Q: How does an antibody grip a surface where greasy side chains sit among a glutamate, asparagines and backbone groups that need polar partners? That is the problem at this site on the ribonuclease P protein component from Bacteroidota.

The target is: MRETLPKSEILRSKNTIDLLFKSGTALEEKPIKLLYLLFENTTGIEVGFTVPKKCFKKAHQRNLLRRRMKESFRKNKKHILPHLLSKNIQLKIFFIYTSSQTTDYKTIEHKIIVLLQRLIKVV

The starting antibody Fv is: VH: QVQLQQSDAELVKPGASVKISCKASGYTFTNYGLHWAKQKPEQGLEWIGYINLATDEIKYNEKFKGKATLTADKSSSTAYMQLNSLTSEDSAVYFCKRLVGGHWGQGTTLTVSS VL: DIQMTQSPASLSVSVGETVTITCRASENIKKRLAWYQQKQGKSPQLLVYAASLLADGVPSRFSGSGSGTQYSLKINSLQSEDFGSYYCQHNYNFPLTFGGGTRLEIK

Predicted starting complex, target first:
């Protein structure tokens, strides 16, 4: 399984992002929240990441945490992608940082792994 | 646990319409689409169509366009299939199903009197 | 539309025998195939998805195989509770057509 995050896996559609925040199903492992939508008869994953300005005023802090979440997902998506292929489903997901305190890479990666494991069990 | 509870059996006259309901419980209703299938005695299963409850997109088997209309009420977690201009060929058991996970309603028997 | 041709249409077998049921798709469906079991008067139940993966709680005497256009469901050491009807369905593209079914009866 490749550990890249190609353009096709980056969630860019404003309409889809709005729908995720309006109607997406939530899973949470503080300090990270996951929203997802499931689509049938297609497969793959599209992912977005956000760190809200209300949690961190400085852009470099938001970019650091966003990068940590993105890298954690890139390294660990191999755990969910075969499941999506076998069920012929696509997920569109969004990771949201929900704390005002920074968190190291190791902890972020652990929480994302747990979220992906929980996601596998429910889809 | 995931349950799909369908409305009771129907006995109707030719030319009438019927609306079959499918109430979902045990999961987030808009997280998965709902599919509908027809089963005549001794003839197996036909896929009718699908509604995506997150996007409201509907897909029909071409054979059932004009015959079936799929709708949903998200506030009650209930999907509906309306069948129009009924004939004896519409007599069957109709199922709703959640494709992901392979969950089926109990079936609704429709009998169209000749 | 993709046509699913399922065979045999019916089969009489004894408990303990091994049974193979086949589905042929009119075009490559890339293992997007499910097998369902339906007992008399009941709703279908998922046995196999993605051609070869067993659904939760399904006994290991069931197995699915195949690729491209040719798929099989095998039941080893048939049990009395395995009698009923079996259907394949592809989920490669719309419409999601079913095979014609196989009735498995006690000899």
């Amino acid at each position: 399984m490749r550990e890249t995050l190609p353009k096709s896996e980056i969630l860019r559609s404003k309409n889809t992002i709005d729908l995720l925040f309006k109607s997406g199903t939530a899973l949470e492992e503080k300090p990270i929240k996951l929203l997802y939508l499931l689509f049938e008869n297609t497969t793959g994953i599209e992912v977005g990441f956000t760190v809200p300005k209300k949690c961190f005023k400085k852009a470099h802090q938001r970019n650091l945490l966003r990068r940590r979440m993105k890298e954690s997902f890139r390294k660990n998506k191999k755990h969910i992608l075969p499941h999506l292929l076998s069920k012929n489903i696509q997920l569109k997901i969004f990771f949201i940082y929900t704390s005002s305190q920074t968190t190291d890479y190791k902890t972020i990666e652990h929480k994302i792994i747990v979220l992906l494991q929980r996601l596998i069990k429910v889809v | 646990q995931v349950q799909l509870q369908q409305s009771d059996a129907e006995l109707v006259k030719p030319g009438a319409s019927v609306k079959i309901s499918c109430k979902a419980s045990g999961y987030t209703f808009t997280n998965y689409g709902l599919h509908w299938a027809k089963q005549k005695p001794e003839q197996g299963l036909e896929w009718i169509g699908y509604i995506n409850l997150a996007t409201d997109e509907i897909k029909y088997n071409e054979k059932f366009k004009g015959k079936a209309t799929l709708t949903a009420d998200k506030s009650s977690s209930t999907a509906y299939m309306q069948l129009n201009s009924l004939t004896s060929e519409d007599s069957a058991v109709y199922f709703c199903k959640r494709l992901v996970g392979g969950h089926w309603g109990q079936g609704t028997t429709l009998t169209v009197s000749s | 539309d993709i046509q699913m041709t399922q065979s045999p249409a019916s089969l009489s077998v004894s408990v303990g025998e091994t049974v193979t049921i086949t589905c042929r798709a009119s075009e490559n469906i890339k293992k997007r195939l499910a097998w369902y079991q339906q007992k008399q008067g009941k709703s279908p139940q998922l046995l196999v998805y993605a051609a070869s993966l067993l659904a939760d709680g399904v006994p290991s005497r069931f197995s699915g195989s195949g690729s491209g256009t040719q798929y099989s469901l095998k039941i080893n050491s048939l049990q009395s509770e395995d009698f009923g009807s079996y259907y394949c369905q592809h989920n490669y593209n719309f419409p999601l057509t079913f095979g014609g079914g196989t009735r498995l009866e006690i000899k």

A: It needs both packing and hydrogen bonds, chiefly along the target strand from Tyr36 to Glu40 and at loop residues Asn41 and Asn88. Numbering runs sequentially along each chain, without an antibody scheme. All structures and binding effects here are computed predictions, not experimental measurements.

Q: What does isoleucine in place of heavy-chain Thr55 do?

A: It is predicted to be advantageous and becomes the running best. In CDR-H2, threonine rests against target Phe39, while isoleucine also reaches Leu37. A larger, nonpolar side chain plausibly suits this greasy patch.

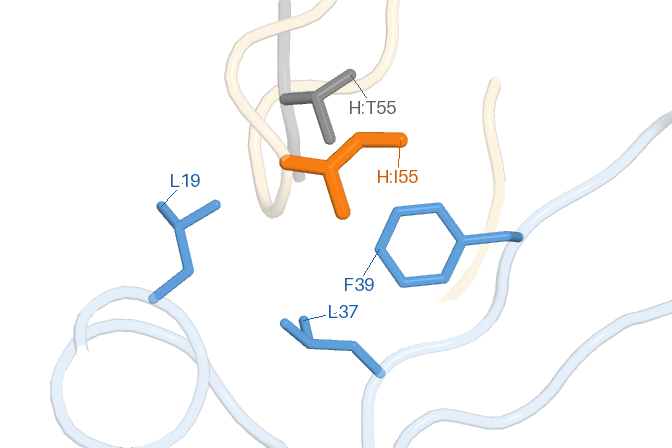
Isoleucine (orange) in place of heavy-chain Thr55 (gray), with target Leu19, Leu37 and Phe39 (blue). Only one of the repeated predictions is pictured each time, with dashes for its possible hydrogen bonds; a bond that most other predictions lack is treated as absent in the text.

Q: And glutamine in place of heavy-chain Asn52, with aspartate in place of light-chain Asn91?

A: The pair is predicted to be advantageous, and both carry forward. Heavy-chain Asn52 only grazes the strand, whereas the longer glutamine hydrogen-bonds to the backbone of target Leu38. Light-chain position 91, in CDR-L3, makes little contact either way in this comparison. The added reach may help, but neither change is isolated.

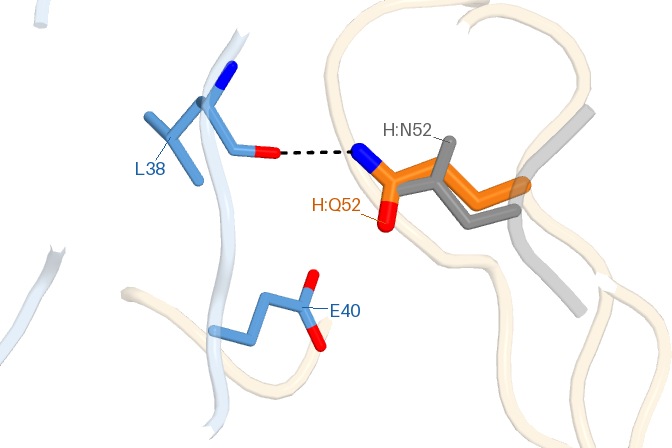
Glutamine in place of heavy-chain Asn52, with target Leu38 and Glu40.

Q: What about arginine in place of heavy-chain Tyr50 and asparagine in place of heavy-chain Ile55?

A: This step is predicted to be tolerated, with no real gain, so the running best stands. Arginine hydrogen-bonds to target Asn41, where tyrosine only brushes Glu40. Asparagine keeps target Phe39 but gives up Leu37, so gains and losses may cancel.

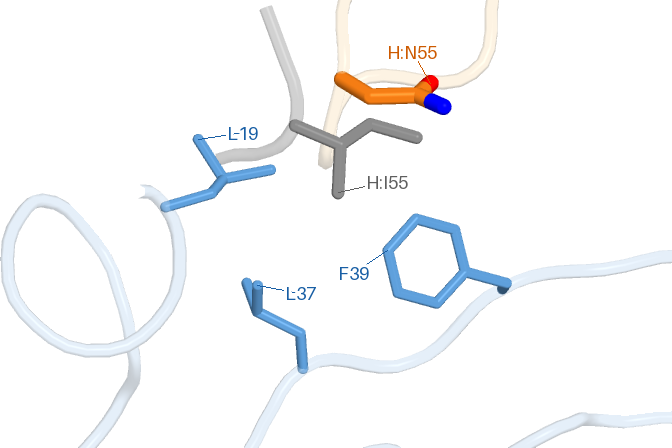
Asparagine in place of heavy-chain Ile55, with target Leu19, Leu37 and Phe39.

Q: In CDR-H1, how do lysine in place of heavy-chain Tyr32 and glutamine in place of heavy-chain Gly33 fare?

A: Together they are predicted to be severely damaging. Lysine retains tyrosine's contact with target Leu38 and bonds to the Val122 backbone. Glutamine keeps glycine's backbone bond to target Glu40 and adds packing, but heavy-chain His35 loses its hydrogen bond to that glutamate, perhaps through crowding.

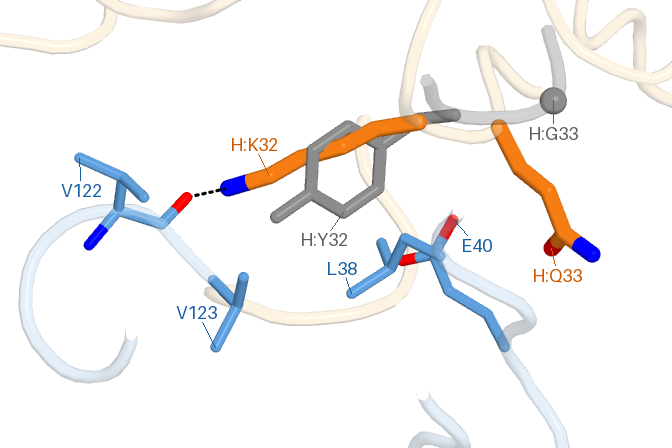
Lysine and glutamine in place of heavy-chain Tyr32 and Gly33, with target Leu38, Glu40, Val122 and Val123.

Q: And valine in place of heavy-chain Tyr32, alone?

A: That is predicted to be damaging. The tyrosine ring lies against target Leu38, while valine loses this contact and scarcely meets Glu40. A short, branched side chain probably cannot span the gap.

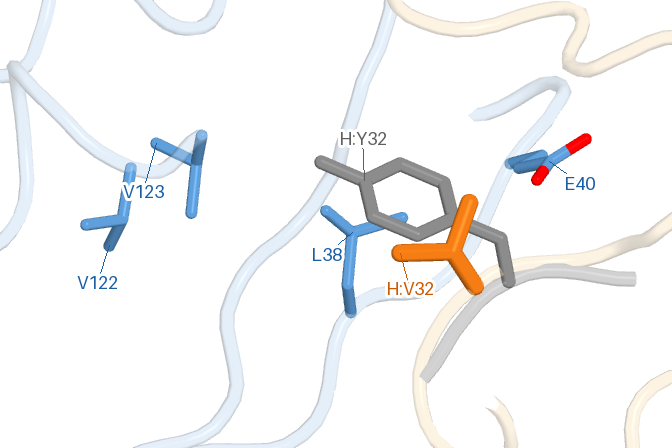
Valine in place of heavy-chain Tyr32, with target Leu38, Glu40, Val122 and Val123.

Q: What follows from tyrosine in place of both heavy-chain Asp56 and heavy-chain Val100?

A: The step is predicted to be severely damaging. In the running best, the aspartate forms a salt bridge with target Lys22, and the CDR-H3 valine nestles against target Glu40 and Ile89. The variant cannot be placed reliably, so lost charge and excess bulk are only possible explanations.

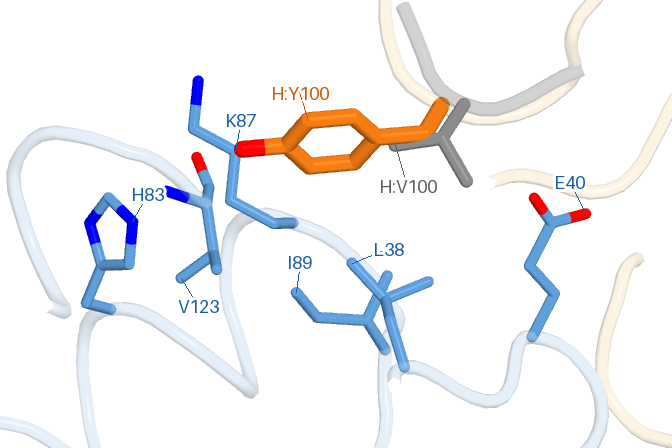
Tyrosine in place of heavy-chain Val100, with target Leu38, Glu40, Lys87 and Ile89.

Q: How about glutamate in place of heavy-chain Asn31, with phenylalanine in place of heavy-chain Ala54?

A: These are predicted to be highly damaging. The asparagine hydrogen-bonds to target Thr25, and the alanine skims target Leu19, Ser23 and Leu37. A ring might not fit there, but no trustworthy arrangement emerges to show the cause.

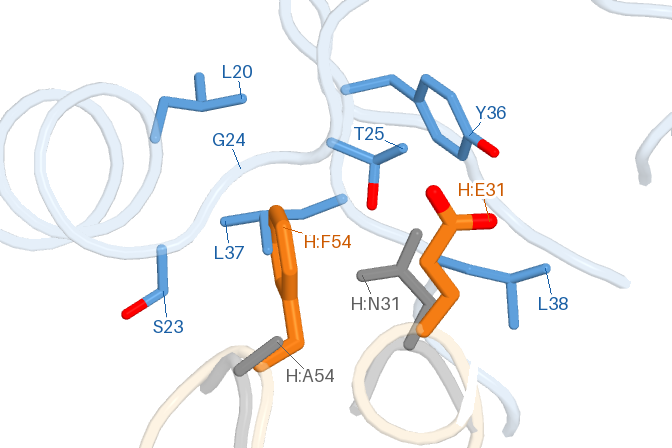
Glutamate and phenylalanine in place of heavy-chain Asn31 and Ala54, overlaid on the earlier pose, with target Ser23, Thr25, Tyr36 and Leu37.

Q: What of proline in place of heavy-chain Gly33 and glycine in place of light-chain Leu53?

A: This combination is predicted to be severely damaging. Proline touches target Glu40 but, lacking an amide hydrogen, cannot donate a backbone bond as glycine can. In CDR-L2, removing the leucine ends its contact with target Ser86. Either loss could matter.

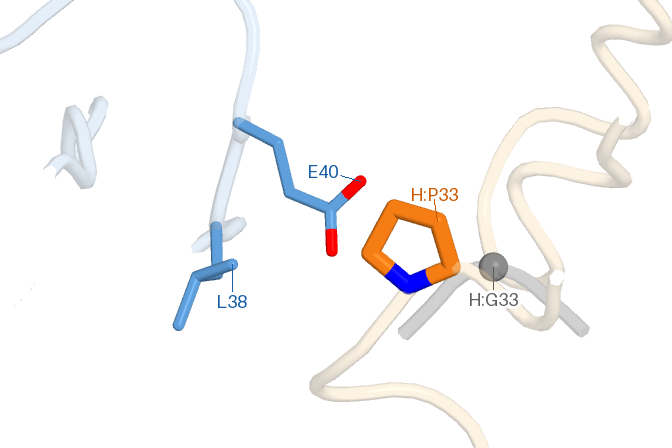
Proline in place of heavy-chain Gly33, with target Leu38 and Glu40.

Q: And serine in place of heavy-chain Gly33, with tyrosine in place of light-chain Arg32?

A: They are predicted to be damaging. Serine adds a hydrogen bond to target Glu40, but heavy-chain His35 loses its own. In CDR-L1, tyrosine preserves the packing against target Asn41 and Asn88 without arginine's bonds to the Glu40 and Asn88 backbones. The new bond seems insufficient compensation.

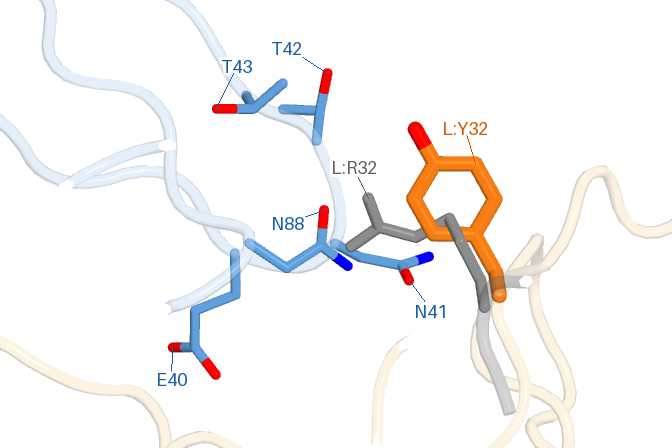
Tyrosine in place of light-chain Arg32, with target Glu40, Asn41 and Asn88.

Q: What happens with tryptophan in place of heavy-chain Gln52 and serine in place of heavy-chain Leu99?

A: The changes are predicted to be highly damaging. Glutamine bonds to the target's Leu38 backbone, and leucine hardly reaches Glu40. Tryptophan may be too bulky beside the strand, though the variant's placement is too uncertain to tell.

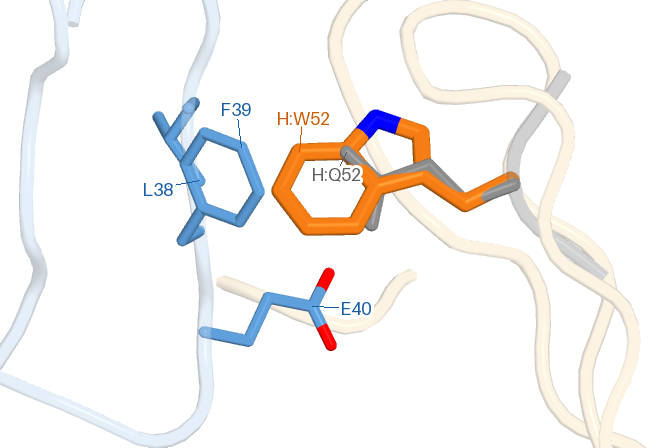
Tryptophan in place of heavy-chain Gln52, overlaid on the earlier pose, with target Leu38, Phe39 and Glu40.

Q: How about threonine in place of heavy-chain Asn31 and lysine in place of light-chain Arg32?

A: This pair is predicted to be advantageous and joins the running best. Threonine keeps the hydrogen bond to target Thr25 and adds packing against Tyr36 and Leu38, plausibly through its methyl group. Lysine trades arginine's backbone bonds for one to the side chain of target Asn88. The credit cannot be divided.

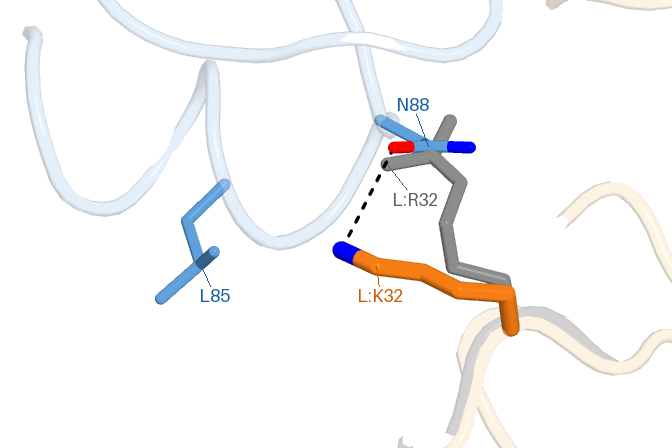
Lysine in place of light-chain Arg32, the old binder overlaid on the new pose, with target Leu85 and Asn88.

Q: And phenylalanine in place of heavy-chain Tyr32, with serine in place of heavy-chain Leu99?

A: That step is predicted to be damaging. Phenylalanine stays against target Leu38 but lacks the hydroxyl to bond with the Val122 backbone. Serine gains a hydrogen bond to target Glu40, yet heavy-chain Gly33 and Val100 lose their hold on that residue, which may outweigh the gain.

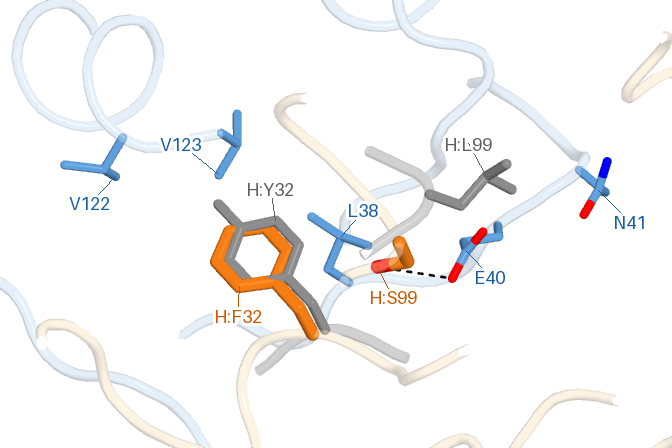
Phenylalanine and serine in place of heavy-chain Tyr32 and Leu99, with target Leu38, Glu40, Asn41 and Val122.

Q: What do serine in place of heavy-chain Thr28 and alanine in place of heavy-chain Val100 do?

A: They are predicted to be severely damaging. Serine retains little of threonine's contact with target Thr25, and alanine loses valine's packing against target Glu40 and Ile89. Trimming both side chains probably leaves gaps.

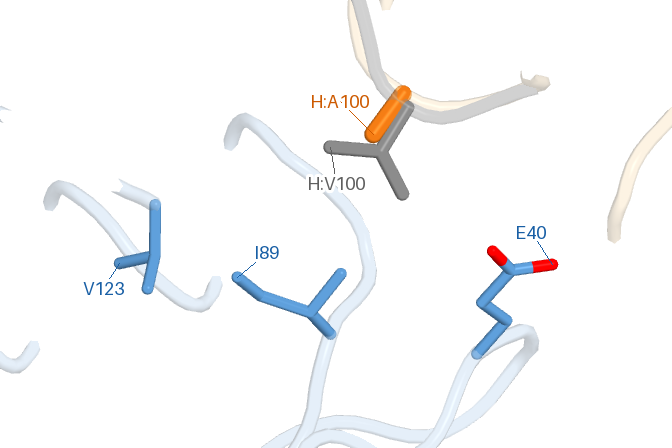
Alanine in place of heavy-chain Val100, with target Glu40, Ile89 and Val123.

Q: And phenylalanine in place of heavy-chain Tyr32, with glutamine in place of light-chain Phe94?

A: This pairing is predicted to be advantageous, and both enter the running best. The heavy-chain ring gives up its bond to target Val122 but now lies against Val123 as well as Leu38. In CDR-L3, glutamine largely withdraws from target Asn41, a contact change that explains no gain. Since the same ring change fares worse alongside heavy-chain Ser99, its companion appears to matter.

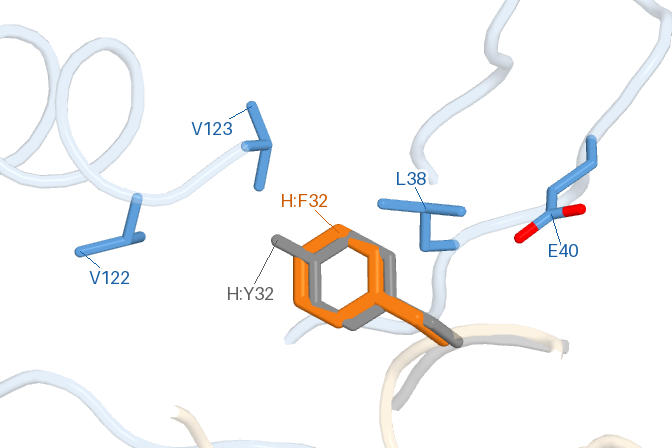
Phenylalanine in place of heavy-chain Tyr32, with target Leu38, Glu40, Val122 and Val123.

Q: What about leucine in place of heavy-chain Val100 and serine in place of light-chain Asp91?

A: The two are predicted to be highly damaging. Leucine leaves target Glu40 for Leu38, Lys87 and Ile89. The aspartate by now bonds to target Asn41 and Asn88 through its backbone, and to Asn88 through its side chain, whereas serine merely brushes both. Extra greasy contact apparently cannot replace what is lost.

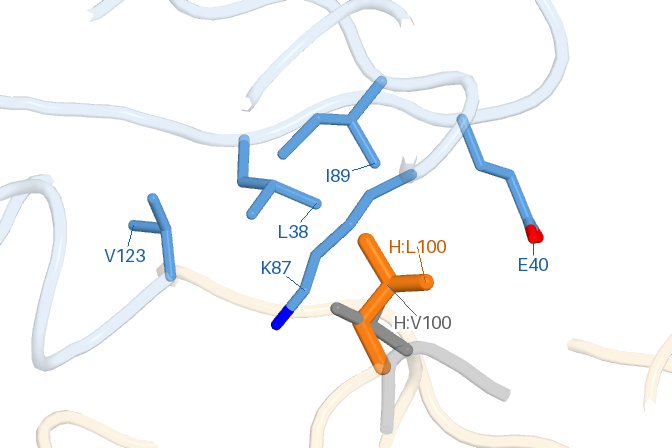
Leucine in place of heavy-chain Val100, with target Leu38, Glu40, Lys87 and Ile89.

Q: How do lysine in place of heavy-chain Phe32 and glutamate in place of light-chain Leu53 fare?

A: They are predicted to be damaging. Lysine keeps target Leu38 but exchanges packing against Val123 for bonds to the Val122 and Val123 backbones. Glutamate loses leucine's faint contact with target Ser86. Stripping water from a new charge may cost more than those bonds return.

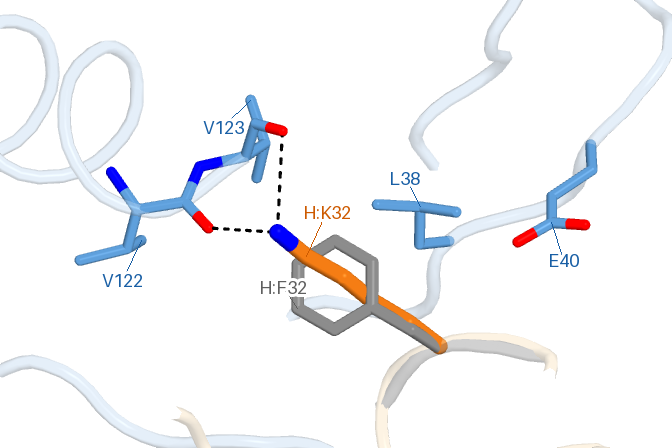
Lysine in place of heavy-chain Phe32, with target Leu38, Glu40, Val122 and Val123.

Q: And glutamine in place of heavy-chain Gly33, alone?

A: By itself, it is predicted to be damaging. The backbone bond to target Glu40 survives and packing is added, but heavy-chain His35 again loses its bond. Together with the serine and proline variants, this suggests that the glutamate fits best with no side chain here.

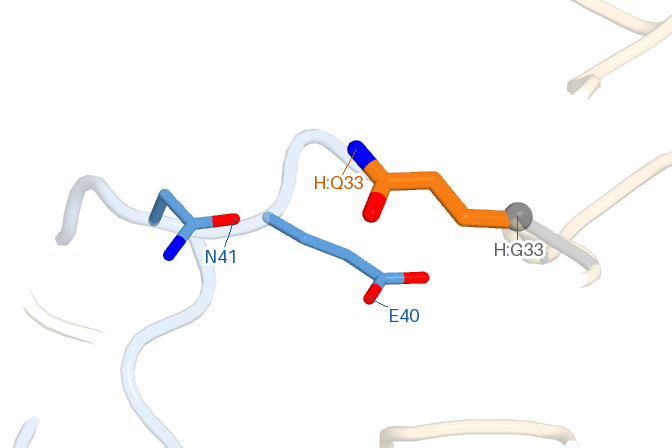
Glutamine in place of heavy-chain Gly33, with target Glu40 and Asn41.

Q: Which design is best overall?

A: It carries heavy-chain Thr31, Phe32, Gln52 and Ile55 with light-chain Lys32, Asp91 and Gln94. Together these are predicted to be strongly advantageous over the start, with a confidently modelled interface.

Its sequence is: VH: QVQLQQSDAELVKPGASVKISCKASGYTFTTFGLHWAKQKPEQGLEWIGYIQLAIDEIKYNEKFKGKATLTADKSSSTAYMQLNSLTSEDSAVYFCKRLVGGHWGQGTTLTVSS VL: DIQMTQSPASLSVSVGETVTITCRASENIKKKLAWYQQKQGKSPQLLVYAASLLADGVPSRFSGSGSGTQYSLKINSLQSEDFGSYYCQHDYNQPLTFGGGTRLEIK

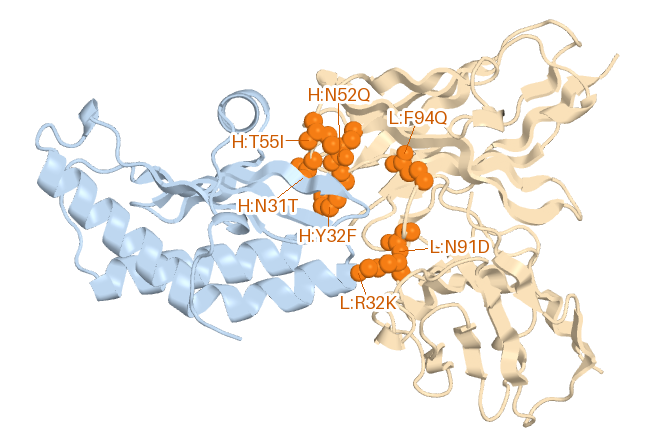
The whole final complex, with the target pale blue, the binder pale orange and side chains that differ from the start as orange spheres.

Q: What does this target want from a binder?

A: The predictions favor a snug setting for target Glu40, formed by heavy-chain Gly33, hydrogen-bonding His35 and compact Val100. Around it they favor nonpolar packing, with heavy-chain Ile55 against target Leu19, Leu37 and Phe39, and an aromatic ring at heavy-chain position 32 against target Leu38 and Val123. Polar partners complete the fit: heavy-chain Thr31 for target Thr25, heavy-chain Gln52 for the target's Leu38 backbone, and light-chain Asp91 and Lys32 around target Asn88.

They disfavor side chains at heavy-chain position 33 and valine or lysine at heavy-chain position 32. Resizing heavy-chain Val100 or putting large rings at heavy-chain positions 52 and 54 also looks unfavorable, though that evidence comes only from paired changes.